Designing a minibinder against a bacterial SH3 domain-containing protein

This site posed a mixed chemical problem: aromatic rings, which favor close packing, lay among acidic and polar loops, which are costly to shield from water without suitable partners. The target was an SH3 domain-containing protein from Roseibacillus persicicus, possibly just one domain of it.

Target sequence: MKKLTANADYEELDRNPLNLQLGQKVTVGEEDTTWPEWIWCQTDNGLSGYVPKNYLDLENSPQATVTNEFDGTILKVSKGEVIESEFELGGWHWCHDDEGKKGWLPNYLFRHALAE

Starting binder, 83 residues: MSFVEKVKADPEAVRLFKEQMERKGIKGSPEEILELIDAKEFAKKRFLKFLENKGKWPDRHKRKQLSQTLNYILVELPELKER

Predicted complex (target, then binder):
């Protein structure tokens, strides 16, 4: 766990995060152009979003099987807020705030805070 | 061809950009906002990356990518929401 300070406000206004269960079948598309470790996924019920490639068995692409439970929630933060990062994956941190809310935040939000 | 002209020549890009402007509270005409983006090299480069790649993606994917592009731009140019 490391503490990071947000250098700006950040909010994802899409309130439909993709959540995946172990063993779930998905269809994959293209990698994210900025963060190629993340790949576009679509579920049978029409939900979609980026998922770490490490959480998928991609042997039979574009069909894939989920190999790790995934929560696609994006955290909301205000400039100057200190949050705890549990781990970083492919340019994004899985974080929690002081209220216990959890979610992803991008590296570019924190790049100057690491000088502390 | 200028950045603003490239975007305006792509009706799909204009439509998606207008949609995202409304969702994110970015005020002004699409052309005015594109000119502000053009003035900042980091923002222009990120938006051009979206333009260059959008043809490969279904519509839901294009919307998500543009949303992420604008989230990044707003971190660096918060004044786009202060009009």
């Amino acid at each position: 766990m490391k503490k990071l300070t947000a250098n700006a406000d950040y909010e994802e206004l899409d309130r439909n995060p993709l959540n995946l269960q172990l063993g779930q079948k998905v269809t994959v598309g293209e990698e994210d152009t900025t963060w190629p470790e993340w790949i576009w996924c679509q579920t049978d019920n029409g939900l979609s979003g980026y998922v770490p490639k490490n959480y998928l068995d991609l042997e039979n692409s574009p069909q894939a099987t989920v190999t790790n439970e995934f929560d696609g929630t994006i955290l909301k933060v205000s400039k100057g807020e200190v949050i705890e990062s549990e781990f970083e994956l492919g340019g994004w941190h899985w974080c929690h705030d002081d209220e216990g809310k959890k979610g992803w935040l991008p590296n570019y939000l924190f790049r100057h805070a690491l000088a502390e | 061809m200028s950045f603003v002209e490239k975007v305006k020549a792509d009706p799909e890009a204009v439509r998606l950009f207008k949609e995202q402007m409304e969702r994110k509270g970015i005020k002004g005409s699409p052309e005015e906002i594109l000119e502000l983006i053009d003035a900042k090299e980091f923002a222009k480069k990120r938006f051009l990356k979206f333009l260059e790649n959008k043809g490969k993606w279904p519509d839901r994917h294009k919307r998500k990518q543009l949303s992420q592009t604008l989230n990044y731009i707003l971190v660096e140019l918060p004044e786009l929401k202060e009009r």

Every structure and binding effect described here came from computation, not measurement.

The starting binder leaned mainly on its fifth helix. There, H61 and K64 lay against target W40 and Y50, while N71, Y72 and V75 covered a patch formed by target A8, Y10, Y108 and L109. Binder K49 and N53 in the fourth helix, and W57 in the following loop, touched target T33. Each candidate was built on the baseline, meaning the best design up to that point, and compared with it.

1. The R46K, R60I, S67Y mutant was predicted to bind far less avidly than the baseline. All three original residues had only grazed the target: R46 near its T34, W35 and Y108, R60 near its W40 and S48, and S67 near its E12. No reliable bound structure emerged, so the loss could not be traced to one change. Evidently, light contact did not guarantee that these positions could be replaced together.

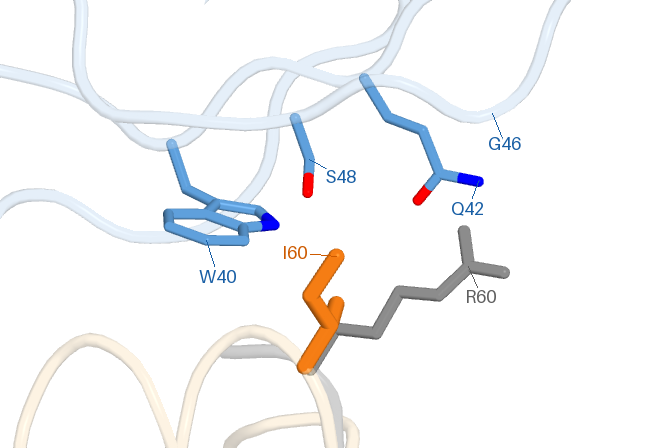
R60I overlaid on the baseline pose near target W40, Q42 and S48, with the old side chain gray, the new one orange and target residues blue. Only one of the repeated predictions is pictured each time, with dashes for its possible hydrogen bonds; the text counts only contacts that most of the models share.

2. When R23K, R60Y and V75L were introduced, the predicted result was much looser binding. Binder R23 had hydrogen-bonded to the backbone of target L13, and V75 had nestled among target A8, Y10, Y108 and L109. Leucine may have been too large there, but the complex could not be placed with confidence, and the other two changes were equally open to suspicion.

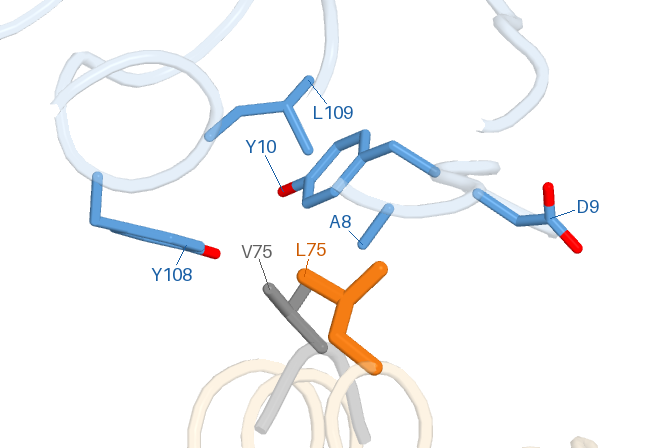
V75L overlaid on the baseline pose beside target A8, Y10, Y108 and L109.

3. With S67A, Y72H and V75M, all in the fifth helix, the complex was expected to form far less readily. Histidine offered a smaller, more polar ring where Y72 had rested on target Y108, and methionine put a long, flexible chain in place of compact V75. Either could have disturbed the hydrophobic patch, though without a trustworthy pose neither could be separated from S67A.

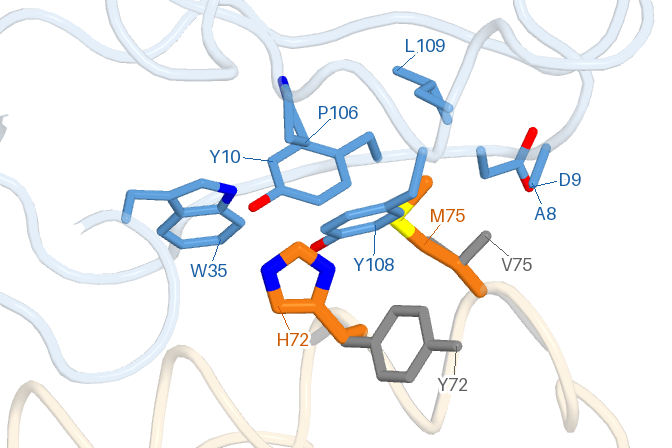
V75M and Y72H overlaid on the baseline pose near target Y10, W35, Y108 and L109.

4. The W57G, H61F, Y72R variant was a much weaker predicted binder than the baseline. Glycine removed the ring that had touched target T33, phenylalanine could not reproduce H61's hydrogen bond to target Y50, and arginine brought a charge to the position facing target Y108. These were only possible causes, since the binding geometry was again uncertain.

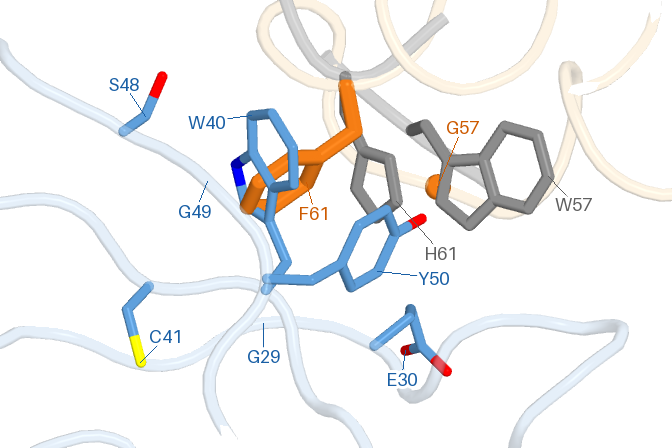
H61F and W57G overlaid on the baseline pose near target E30, W40 and Y50.

5. As for E76M, predicted binding improved. Binder E76, in the fifth helix next to V75, had made no lasting contact, whereas methionine reached target L114. Elsewhere, binder K56 gained packing against target E30. A flexible, nonpolar side chain probably extended the hydrophobic contact and also removed a negative charge near an acidic target. This candidate became the baseline.

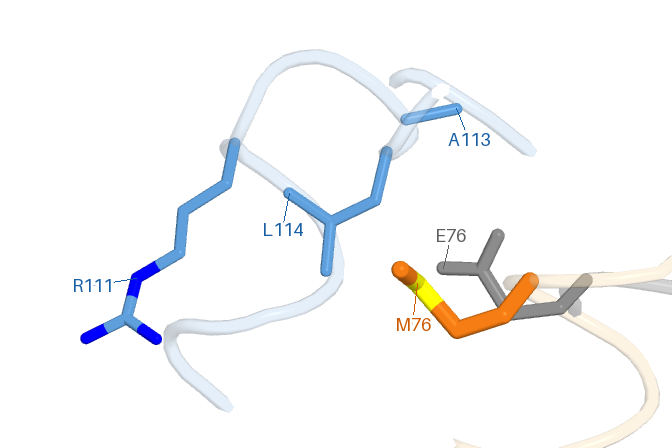
E76M with target R111, A113 and L114.

6. The R23L mutant was expected to bind about as well as the baseline. In this baseline, R23 in the second helix only brushed target L13 and D14, and leucine likewise only brushed L13. The arginine's charge therefore seemed to contribute little at this edge of the interface. The change was not kept.

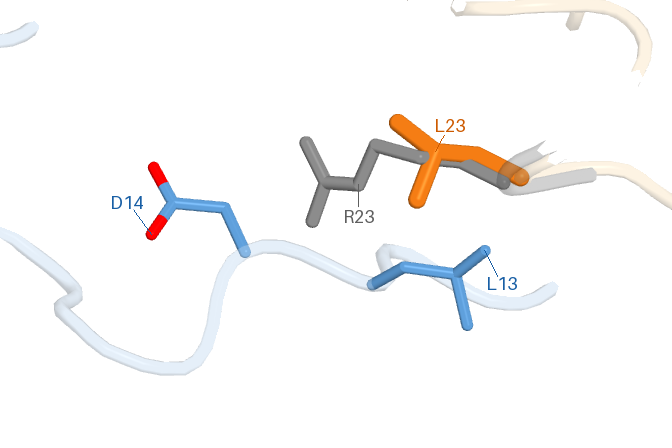
R23L with target L13 and D14.

7. Introducing H61Y, Q65V and N71M gave much looser predicted binding. Y61 preserved the packing on target W40 and Y50 and the hydrogen bond to Y50. V65, however, lost glutamine's hydrogen bonds to target D32 and Y50 and found no steady partner, while M71 stayed on target Y10 but lost the hydrogen bond to target E12. Binder F42 gained packing on target T34 and W35, and R46 paired with target D32, but K49, N53 and K56 lost contacts with target T33 and E30. The polar losses may have mattered, although no single change could be blamed.

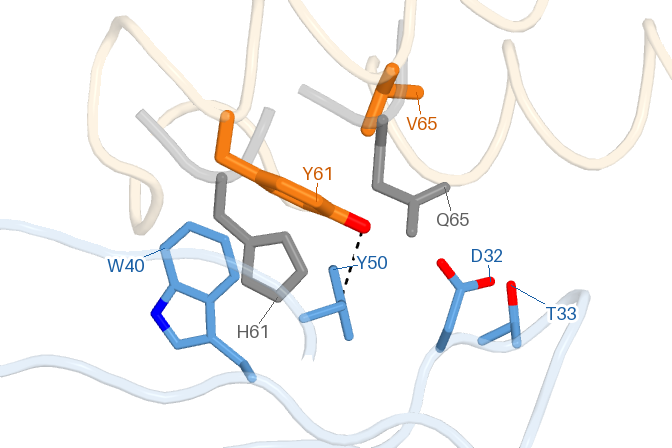
H61Y and Q65V with target D32, T33, W40 and Y50.

8. After K56I, the complex was predicted to form far less readily. K56, in the binder's fourth helix, had both packed against target E30 and formed a salt bridge with it. Short, uncharged isoleucine did neither. Binder W57 also lost its hold on target E30 and T33, and K49 its hydrogen bond to the T33 backbone. New hydrogen bonds from binder R60 to the backbone of target N16 and S48 did not compensate, suggesting that the lysine helped anchor this side of the interface.

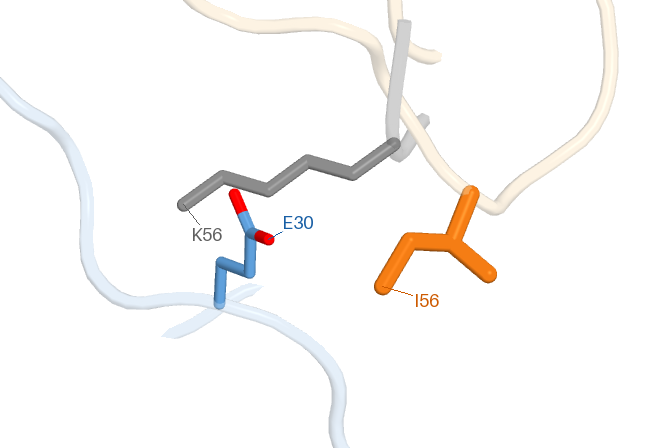
K56I near target E30, with the old binder overlaid on the new pose.

9. The W57Y variant was a weaker predicted binder than the baseline. The loop tryptophan had hydrogen-bonded to target E30 and leaned on target T33. Tyrosine packed against E30 but kept neither original interaction, and neighboring K56 lost its own packing on E30. The indole's breadth and the position of its NH probably suited this spot better than a phenol ring.

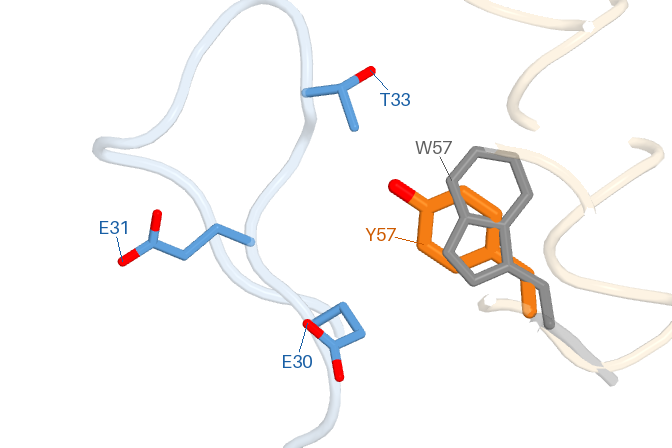
W57Y with target E30, E31 and T33.

10. In the case of N53Q, predicted binding suffered. Both amides packed on target T33 from the fourth helix, and binder S67 even gained a hydrogen bond to target E12. The contacts did not explain the decline, and asparagine stayed.

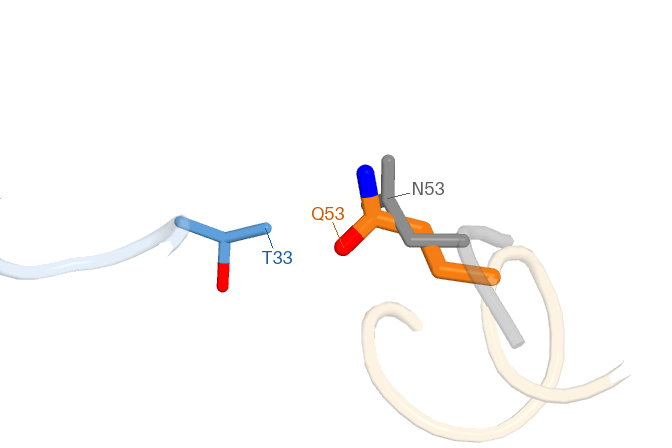
N53Q with target T33.

11. The V75Q mutant was predicted to bind far less avidly than the baseline, and it yielded no dependable pose. This time the change at position 75 stood alone. Valine had fitted among target A8, Y10, Y108 and L109, where a longer, polar amide was probably hard to accommodate. A preference for a compact hydrophobe would also fit the leucine and methionine candidates, though those carried other changes.

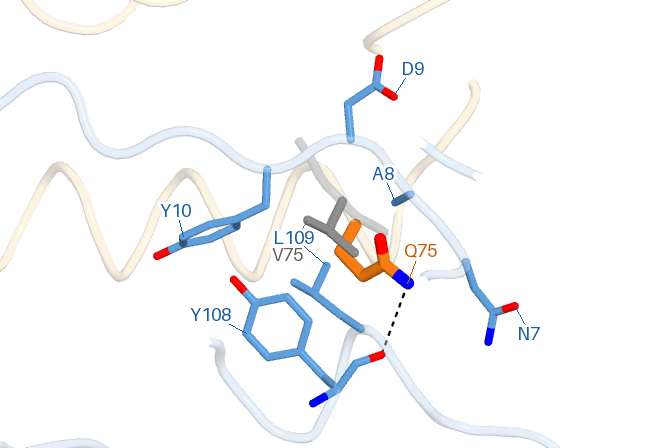
V75Q with target A8, Y10, Y108 and L109.

12. When F3L, Q65V and Q68D were introduced, the predicted result was much tighter binding. Position 3, in the first helix, made no steady target contact before or after. V65 traded glutamine's hydrogen bonds for packing on target T34, while still lying against target Y50. Q68 had hydrogen-bonded to target Y10 and touched target W92, whereas D68 hydrogen-bonded to target W35, despite sitting near the like charge of target E12.

The fourth helix changed partners too. Binder F42 gained packing on target W35 and Y108, and R46 bonded to the target T34 backbone, while K49 and N53 lost contacts with target T33 and K56 lost its packing on target E30. A better fit around W35 may explain the gain, but no one change could take the credit. Q65V had also appeared in candidate 7, so its effect may have depended on its companions. All three changes entered the baseline.

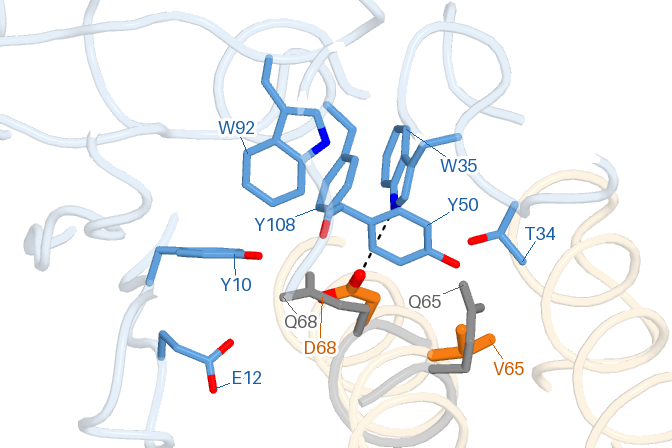
Q68D and Q65V with target Y10, E12, T34, W35, Y50 and W92.

13. With D68H, the complex was expected to form far less readily. Histidine removed the like-charge pairing with target E12, packed on target W35, W92 and Y108, and hydrogen-bonded to Y108. However, the hydrogen bond to W35 disappeared. Binder R46 also lost its packing on target T34 and W35 and its bond to the T34 backbone, engaging target D32 and the T34 side chain instead. A short acceptor for the W35 indole NH seemed more valuable than broader contact from a ring.

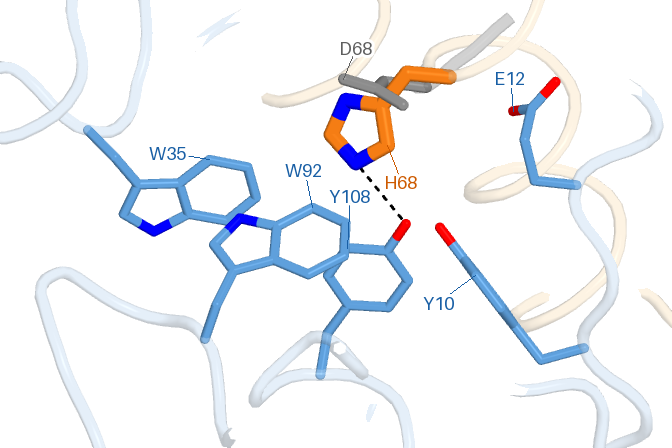
D68H with target E12, W35, W92 and Y108.

14. The E41Q variant was essentially no different from the baseline in predicted binding. Both side chains, in the fourth helix, only skimmed target E116, so removing the charge probably relieved little repulsion. Binder R46 lost its packing on target T34 without evident cost. The baseline kept E41.

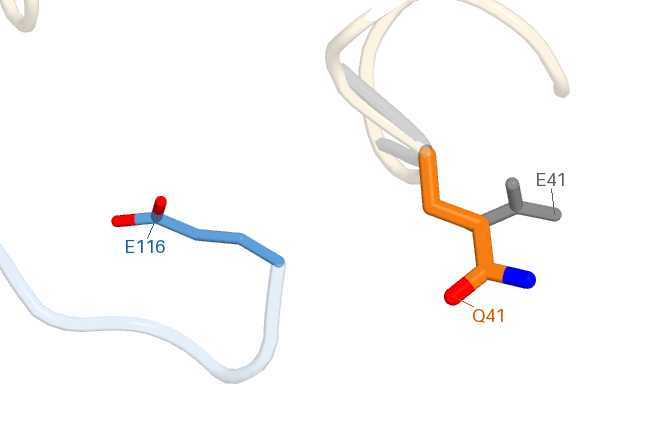
E41Q with target E116.

15. For R60F, predicted binding suffered badly. In this baseline, R60 in the fifth helix formed a salt bridge with target D14, hydrogen-bonded to the target N16 backbone and lay against target W40. Phenylalanine packed on D14 and W40 but could supply neither polar interaction. Binder K64 also lost its packing on target W40 and Y50, and R46 exchanged its bond to the target T34 backbone for side-chain partners. Arginine probably suited this spot because it served the acid, backbone and ring at once.

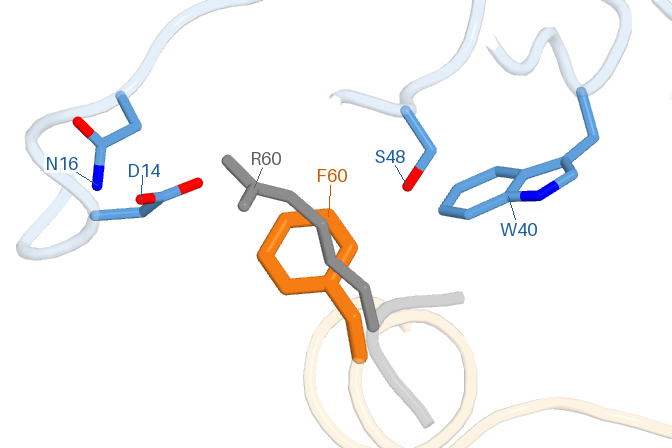
R60F with target D14, N16, W40 and S48.

16. The M76Y mutant was predicted to bind far less avidly than the baseline. Methionine now rested on target Y108, whereas tyrosine, like the original glutamate, made no steady contact. The position seemed to need a pliable nonpolar chain, which a rigid ring could not imitate.

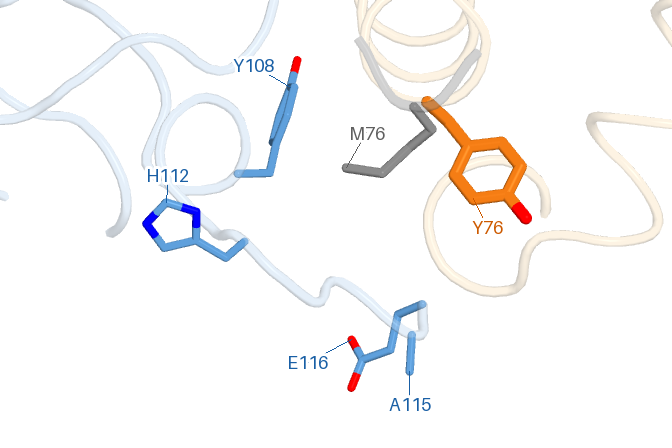
M76Y with target Y108, H112, A115 and E116.

17. Introducing K45R left predicted binding about steady. Neither side chain made lasting contact with the target from the fourth helix, and the charge was conserved. Binder R46 again lost its packing on target T34 with little apparent consequence. The change was not carried forward.

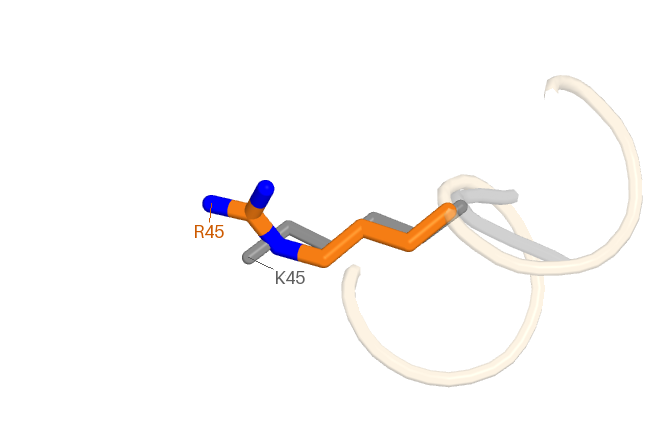
K45R, with no target residue close enough to be drawn.

The best design overall was candidate 12, carrying F3L, Q65V, Q68D and E76M. It was predicted to bind far better than the starting design, with a confidently modelled interface.

Final sequence: MSLVEKVKADPEAVRLFKEQMERKGIKGSPEEILELIDAKEFAKKRFLKFLENKGKWPDRHKRKVLSDTLNYILVMLPELKER

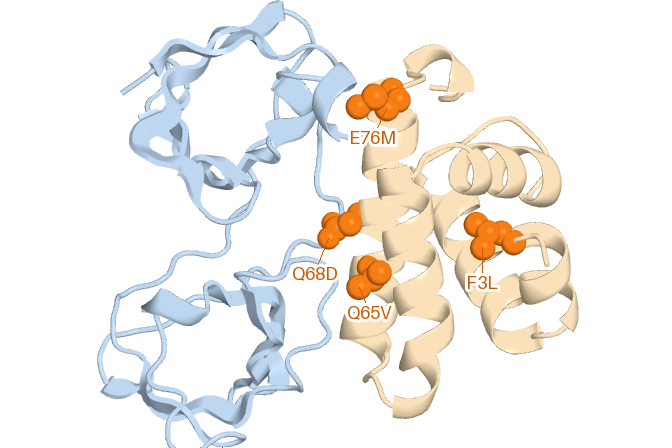
The whole final complex, with the target pale blue, the binder pale orange and side chains that differ from the start as orange spheres.

For this target, the predictions favored nonpolar packing on its aromatic rings, bordered by well-placed charges. They favored compact valine at binder position 75, against target A8, Y10, Y108 and L109, and flexible methionine at 76. Binder N71, Y72, H61 and V65 completed the packing along the fifth helix, though none was tested alone. Around target W35, the favored arrangement was a short hydrogen-bond acceptor, D68, supported by F42 and R46. Long, basic side chains met the target's acids: binder K56 with E30, R60 with D14, and K64 with E12.

The predictions argued against hydrophobic replacements for binder K56 or R60, glutamine at 75, histidine at 68 and tyrosine at 76. W57 and N53 were also preferred over their tested substitutes, although that was before the contacts shifted away from target T33. The single changes at peripheral positions 23, 41 and 45 made little difference. Added contact alone was a poor guide, as the models favored side chains that met their own partners while preserving their neighbors' interactions.